# A nanobody against a DUF4180 domain-containing protein

Target, a DUF4180 domain-containing protein from Bacteroidota: MIKTIKKVVVKKHSENGIEIAEVLSDQLLINNESDGLDLVGTLYFQGYDRMILHKDTITPKFFDLKTGLAGEVLQKFSNYRMRLVIVGDFKSHTSESLQAFIYECNQGKIVNMVEKLSQAIERLSN

Starting nanobody (VHH): QVKLQQSGGGLVQPGGSLRLSCAASESIDSNYEWGWYRQAPGNQRELVATITNRGSTNYADSVKGRFTISRDNAKNTVYLQMNNLEPGDTAVYYCNLIVREDDDIIILYWGQGTQVTVSS

Backbone model:
Amino acid sequence: MIKTIKKVVVKKHSENGIEIAEVLSDQLLINNESDGLDLVGTLYFQGYDRMILHKDTITPKFFDLKTGLAGEVLQKFSNYRMRLVIVGDFKSHTSESLQAFIYECNQGKIVNMVEKLSQAIERLSN
Amino acid sequence: QVKLQQSGGGLVQPGGSLRLSCAASESIDSNYEWGWYRQAPGNQRELVATITNRGSTNYADSVKGRFTISRDNAKNTVYLQMNNLEPGDTAVYYCNLIVREDDDIIILYWGQGTQVTVSS
Repeated sequence: MIKTIKKVVVKKHSENGIEIAEVLSDQLLINNESDGLDLVGTLYFQGYDRMILHKDTITPKFFDLKTGLAGEVLQKFSNYRMRLVIVGDFKSHTSESLQAFIYECNQGKIVNMVEKLSQAIERLSN
Repeated sequence: QVKLQQSGGGLVQPGGSLRLSCAASESIDSNYEWGWYRQAPGNQRELVATITNRGSTNYADSVKGRFTISRDNAKNTVYLQMNNLEPGDTAVYYCNLIVREDDDIIILYWGQGTQVTVSS
């Protein structure tokens, strides 16, 4: 369960017959591994297999690869076969290890990190 | 702002019964769906039961015939009646309320969770 969040807003995007869930909050949606499981499961039960999260709803610890949080959370998305795109500023304050991670992720379709919502929708609608 | 307040958990012997309640702080006049979920330590969250605003219900196979979801629209409350409880039903139970605000916007509300423990 999301410990500090009692309300989550989901905006549906429909593109090429594919439904995509953009998850919105004014608080952190991902603060730990348990939050990731709760969020993925919730959207899975609503019939989604394509999710957009915004970087500012994810703890910075996710993007610090030494913490292992990214691996734990992304494993939950993989278990549900949930494709994820994270939208946000990835040009600033980005270590070499994180840039390599982003590059590798963006070669596939499982998780992607992009700067604009339109890019996320384009990736998830193909 | 809608808030969900849960009540009704506790400790019960195998074969016993409990009734969980989840009340919304405001009336909901749009398309909605109530749900009950549960999570035991070390396990993934499991959907237990749902009820739509039209009264249609759905249940997990593990609880069919033992659990009943119902609602009281006048009280903005959903219930889960749990009969013939087994140790495997031990978990934290969460209600949720899903409200369609628009054709392309839904809002998910969650209760705080309540512990159910079934042990002899």

The site combined a target strand, Lys7 to Lys12, with a helical surface carrying Asp38, Thr42, Phe45 and Gln46. The binder's CDR3 ran alongside the strand, with Asp104, Ile106, Leu108 and framework Trp110 forming backbone hydrogen bonds to target Lys12, Val10, Val8 and Lys6, respectively. Binder Tyr37 and Leu47 rested against target Phe45, and binder Arg45 formed a salt bridge with target Asp38.

All structures were modelled, and whether a replacement helped, hurt or left binding alone was decided by computation, not measurement. Each step was compared with the parent sequence, the best design up to that point. Numbering is sequential along each chain and follows no antibody scheme.

## 1. D104W and I105M

With D104W and I105M, computed binding went down. Trp104 kept the backbone bond to target Lys12 but leaned on Lys11, where aspartate had leaned on Lys12. Met105 settled against target Val9, which isoleucine had only grazed. The larger side chains found contacts without any net benefit, and neither was kept.

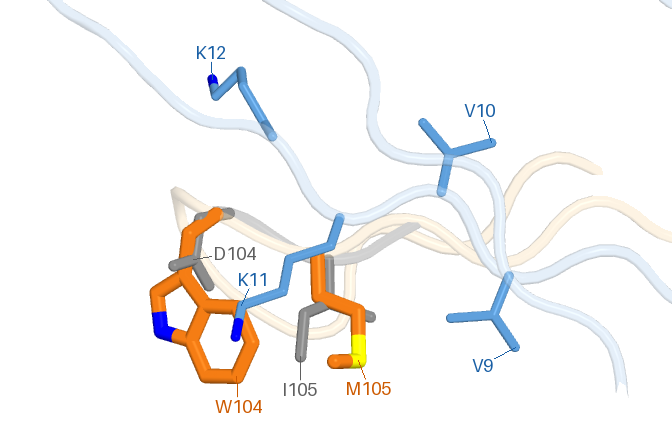
D104W and I105M, with old side chains in gray, new ones in orange, and target Val9, Val10, Lys11 and Lys12 in blue. These views use one predicted model apiece and draw its polar contacts as dashes; the text follows the consensus of the predictions, so the two can differ.

## 2. L108I

L108I scored far above the starting design and became the parent sequence. Leucine had lain against target Val8 and Val10 on the strand. Isoleucine kept the backbone bond to Val8 but met Thr42 and Gln46 on the helix.

Nearby, binder Ile106 reached target Gln46, Ile107 reached target Val9, and Trp110 gained a hydrogen bond to target Thr42. Binder Arg100 no longer sat near the like charge of target Lys12, while binder Gln44 left target Leu37. Isoleucine branches at its beta carbon and favors extended backbones, so it may have steadied the paired strand while fitting the helix better.

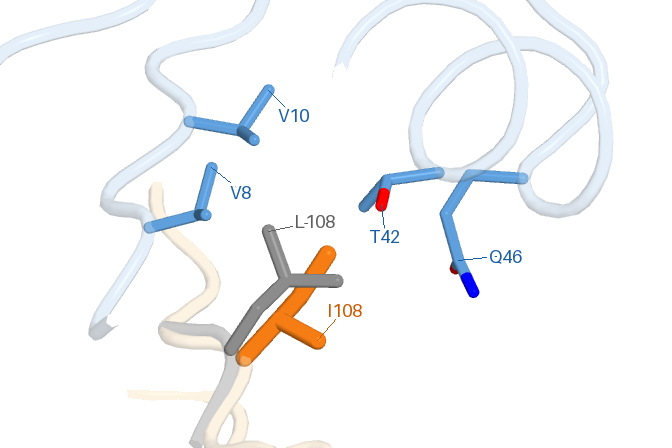
L108I among target Val8, Val10, Thr42 and Gln46.

## 3. D29L and Y32N

D29L and Y32N left computed binding about the same, and the parent sequence stood. Neither CDR1 position made lasting contact with the target before or after, which probably explains the tolerance.

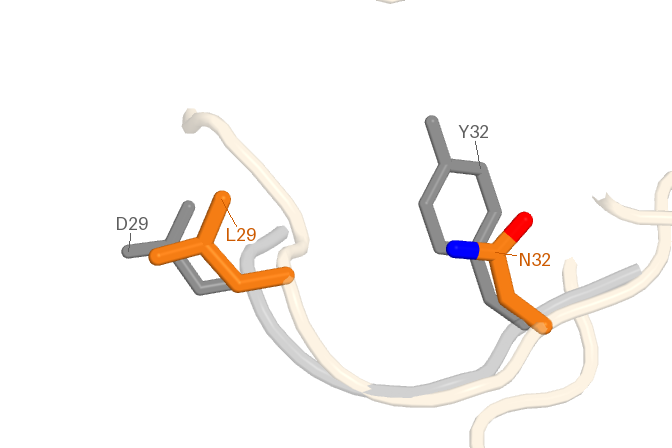
D29L and Y32N, with no target residue near enough to show.

## 4. Y32N

On its own, Y32N scored roughly level with the parent sequence and was not adopted at this step. Neither the aromatic ring nor the smaller amide engaged the target.

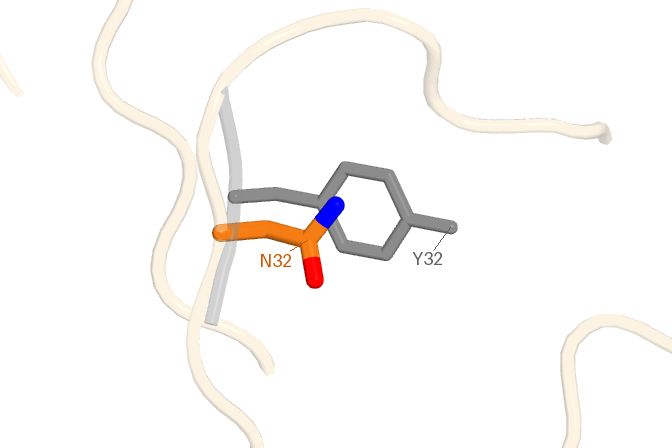
Y32N, with no target residue within drawing range.

## 5. I105L and I107L

After I105L and I107L, the modelled interface deteriorated sharply, and both were discarded. Binder position 105 moved from target Lys11 to Val9, while position 107 lost Val9 and kept only Lys7. The binder also sat differently, separating its Tyr37, Gln44 and Ile106 from target Phe45, Tyr80 and Gln46, respectively. Leucine is about as hydrophobic as isoleucine, so side-chain shape was the likely issue at one or both positions.

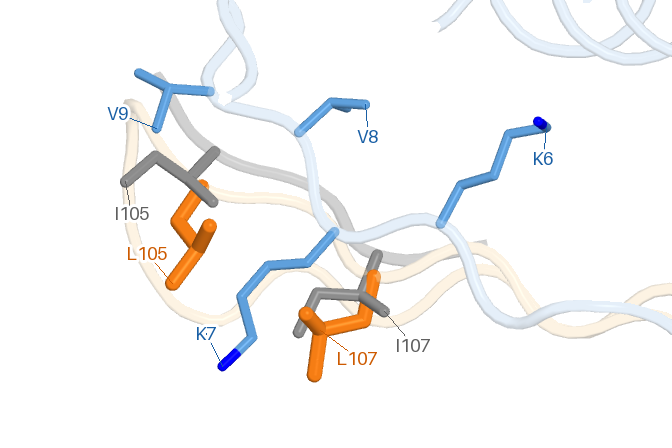
I105L and I107L beside target Lys6 to Val9, with the old binder overlaid on the new pose.

## 6. D104S, I107N and I108V

The combination of D104S, I107N and I108V scored far below the parent sequence. The backbone bonds at binder positions 104 and 108 survived, but Ser104 no longer rested against target Lys12, and Asn107 lost target Val9. Val108 touched target Val8 instead of Thr42 and Gln46, and binder Ile106 also lost Gln46. Valine is beta-branched but may have been too short to reach the helix, though its share of the loss was not isolated.

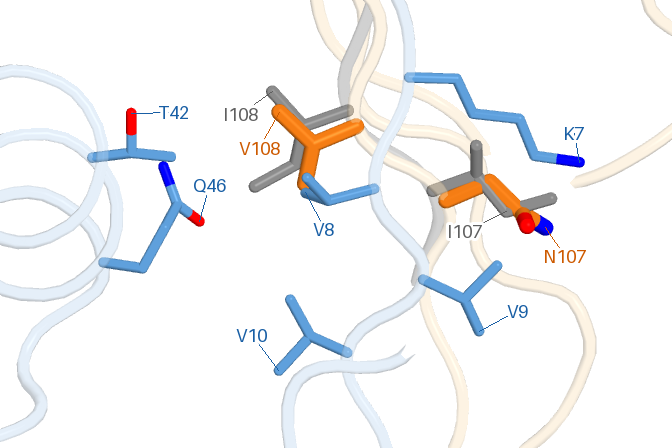
I107N and I108V with target Lys7 to Val10, Thr42 and Gln46.

## 7. D104E and I107L

D104E with I107L sent computed binding far down. Glu104 lost the backbone bond to target Lys12 and merely brushed Val10, and Leu107 again held target Lys7 without Val9. In the altered pose, binder Ile106 lost both its backbone bond and its packing with target Val10. New contacts, from binder Ile98 and Arg100 to target Gln46 and from Ile105 to target Val10, apparently could not make up for the frayed strand pairing.

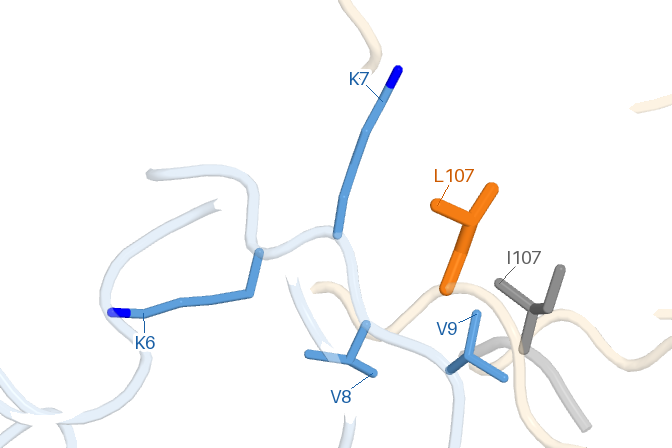
I107L next to target Lys6, Lys7, Val8 and Val9.

## 8. I107T and Y109G

The variant carrying I107T and Y109G scored far below the parent sequence. Both original side chains had lain against target Lys7, and Ile107 against Val9 too. Thr107 instead met target Ile5, which Gly109 hardly reached. The binder moved, bringing its N-terminus onto target Thr4 and Ile5 and breaking the backbone bonds to Val10 and Lys12. The larger side chains may have helped hold the strands in register.

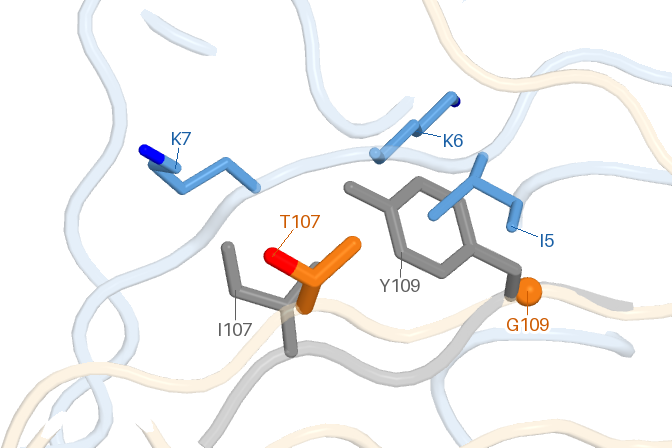
I107T and Y109G near target Ile5, Lys6 and Lys7, with the old binder superposed on the new pose.

## 9. D29L and I108L

Computed binding went down with D29L and I108L, so the parent sequence kept Ile108. Leu108 returned to target Val8 and Val10, retaining Thr42 but losing Gln46. The contacts that binder Ile106, Ile107 and Trp110 had gained in step 2 disappeared. Leu29 stayed clear of the target and had been tolerated in step 3, making the reversion the probable cause.

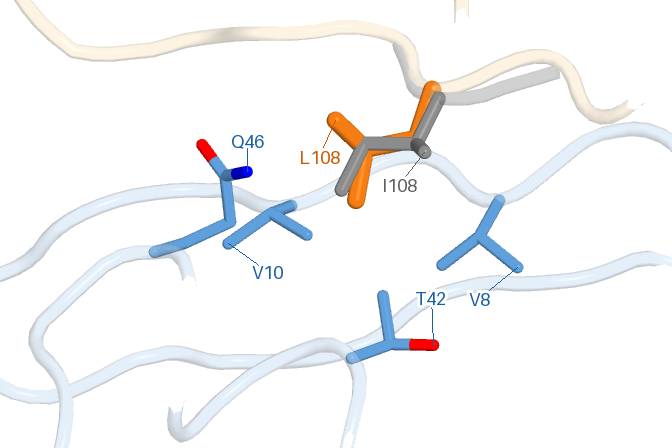
I108L among target Val8, Val10, Thr42 and Gln46.

## 10. I106W and I107L

I106W and I107L made the modelled interface deteriorate greatly. Trp106 still touched target Val10 and Gln46 and added Leu43, but its backbone partner switched from Val10 to Val8. Binder Ile108 lost its bond to target Val8 and its contact with Gln46, Asp104 lost its bond to target Lys12, and Leu107 lost target Val9. The displaced binder picked up contacts at target Ile2, Leu37 and Asn79. The bulky indole may have pushed the strand out of register, although earlier variants containing I107L had also moved.

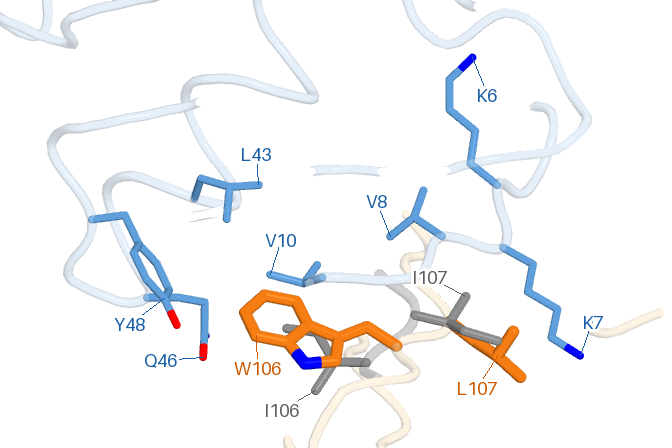
I106W and I107L with target residues including Val8, Val10, Leu43 and Gln46, the old binder overlaid on the new pose.

## 11. I106T and Y109A

With I106T and Y109A, computed binding dropped steeply. Ile106 had contacted target Val10 and Gln46, and Tyr109 target Lys7. The variant could not be placed reliably, so the loss of nonpolar surface is only a plausible explanation.

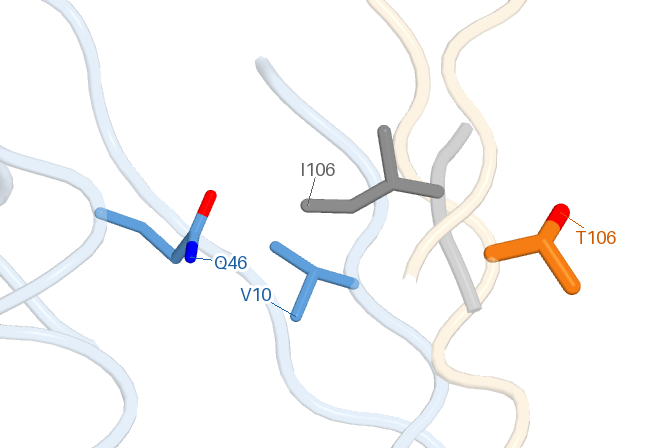
I106T by target Val10 and Gln46, with the variant superposed on the earlier design's pose.

## 12. I106H and I108D

Together, I106H and I108D scored below the parent sequence. Both kept their backbone bonds, His106 stayed against target Val10, and both hydrogen-bonded to target Gln46, where the isoleucines had packed. Target Thr42, however, lost its contact with binder position 108 and its hydrogen bond with Trp110. Even with added contacts at target Leu37 and Lys12, the new bonds probably did not repay the cost of taking polar groups out of water.

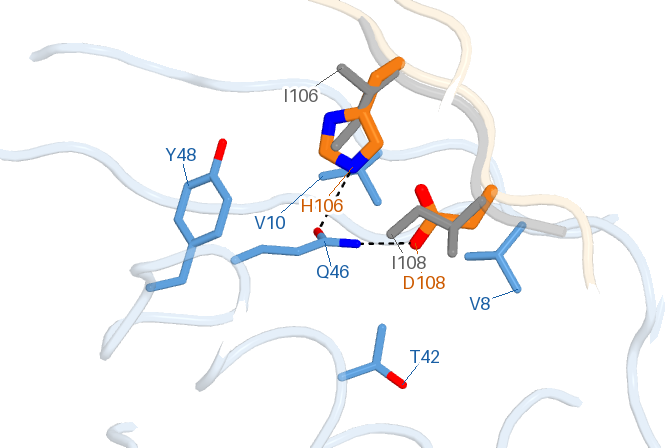
I106H and I108D with target Val8, Val10, Thr42, Gln46 and Tyr48.

## 13. Y32N, V99I and D102S

Y32N, V99I and D102S raised computed binding, and all three entered the parent sequence. None of these positions engaged the target consistently before or after, so contacts did not explain the gain. Y32N had been neutral alone, which suggests a role for the CDR3 replacements or for the combination.

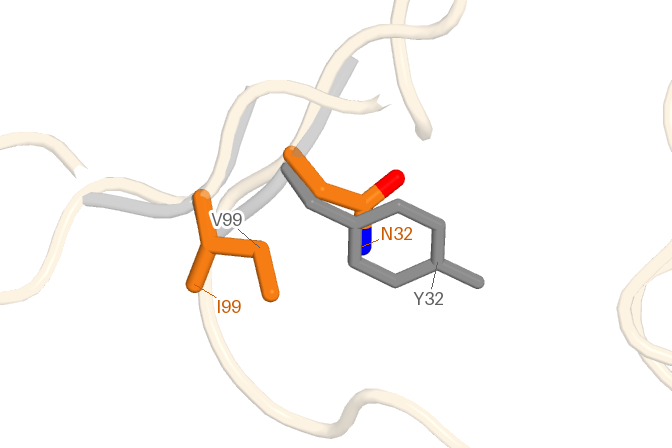
Y32N and V99I, with no target residue close enough to appear.

## 14. D104Q and I108E

The pair D104Q and I108E scored far below the new parent sequence. Asp104 had bonded to the backbone of target Lys12, and Ile108 to that of Val8 while resting on Thr42 and Gln46. No dependable arrangement emerged for the variant. A charge at position 108 may have been costly, as suspected in step 12, but the two replacements were not separated.

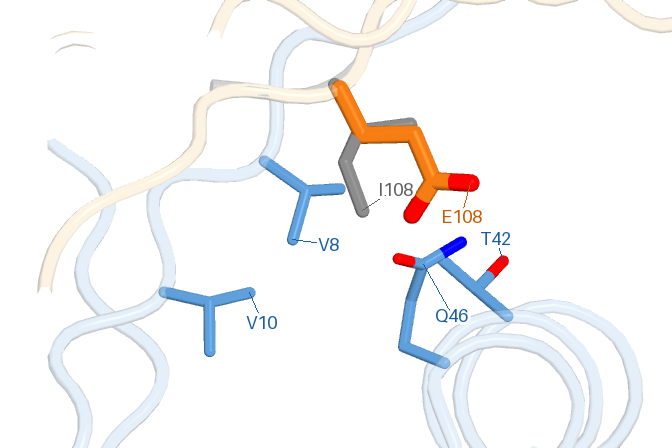
I108E by target Val8, Val10, Thr42 and Gln46, with the variant placed on the earlier design's pose.

## 15. R100D and D103P

The modelled interface improved with R100D and D103P, and both were carried forward. Position 100 had no stable target partner in either form, and position 103 only skimmed target Lys12. Binder Ile98 took over from Ile106 in touching target Gln46. Proline may have stiffened the loop, and removing arginine may have suited the lysine-rich target strand, but direct contacts gave no clear explanation.

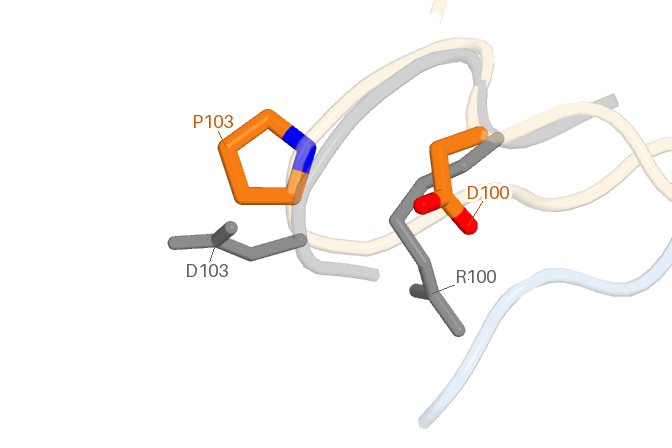
R100D and D103P, with no target residue near enough to draw.

## 16. I106V, I107W and I108E

Under I106V, I107W and I108E, computed binding went far down, and the parent sequence was retained. The three isoleucines had together covered target Lys7, Val9, Val10, Lys12, Thr42 and Gln46. The variant's placement was too uncertain to read contacts from, but changing size and charge in this central stretch presumably spoiled the fit.

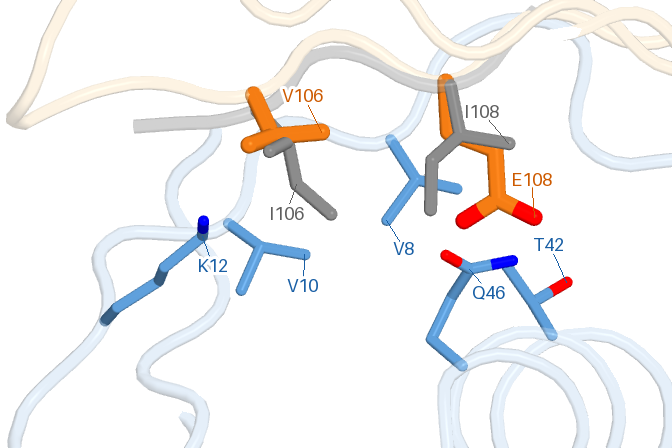
I106V and I108E near target Val8, Val10, Lys12, Thr42 and Gln46, with the variant overlaid on the earlier design's pose.

## The final design

The best design came from step 15: QVKLQQSGGGLVQPGGSLRLSCAASESIDSNNEWGWYRQAPGNQRELVATITNRGSTNYADSVKGRFTISRDNAKNTVYLQMNNLEPGDTAVYYCNLIIDESPDIIIIYWGQGTQVTVSS

It carried Y32N, V99I, R100D, D102S, D103P and L108I, scored far above the start, and had a confidently predicted interface.

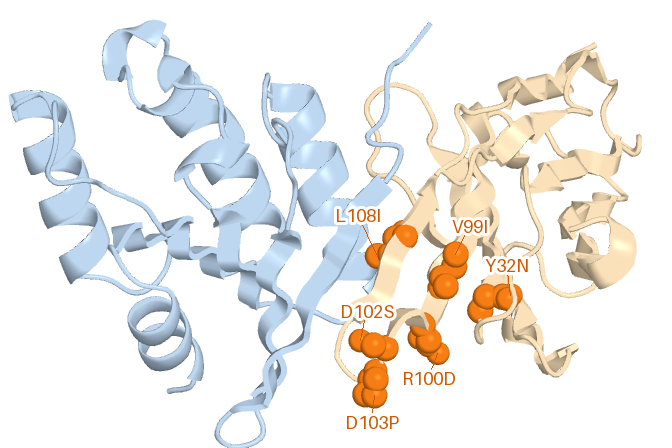
The final complex, with the target in pale blue, the binder in pale orange and side chains that differ from the start as orange spheres.

## What this target wants

The predictions favored a binder strand whose positions 104, 106, 108 and 110 paired with the backbone of target Lys12, Val10, Val8 and Lys6. The clearest side-chain preference was isoleucine at 108, against target Thr42 and Gln46. Combined replacements also supported keeping Asp104, the nonpolar, beta-branched isoleucines at 105 to 107 along target Lys7 to Lys12, and aromatic Tyr109 on target Lys7.

The framework was never varied. Its Tyr37 and Arg45 covered target Phe45, Arg45 paired with target Asp38, Gln44 met target Tyr80, and Trp110 hydrogen-bonded to target Thr42.

The predictions disfavored variants that put polar, charged, bulkier or smaller residues at 106 to 109, or even leucine at 107 or 108, and every slip in strand pairing came with a large loss. Beyond L108I, they favored leaving that strand intact and adjusting residues with little or no target contact, chiefly the preceding CDR3 positions 99 to 103.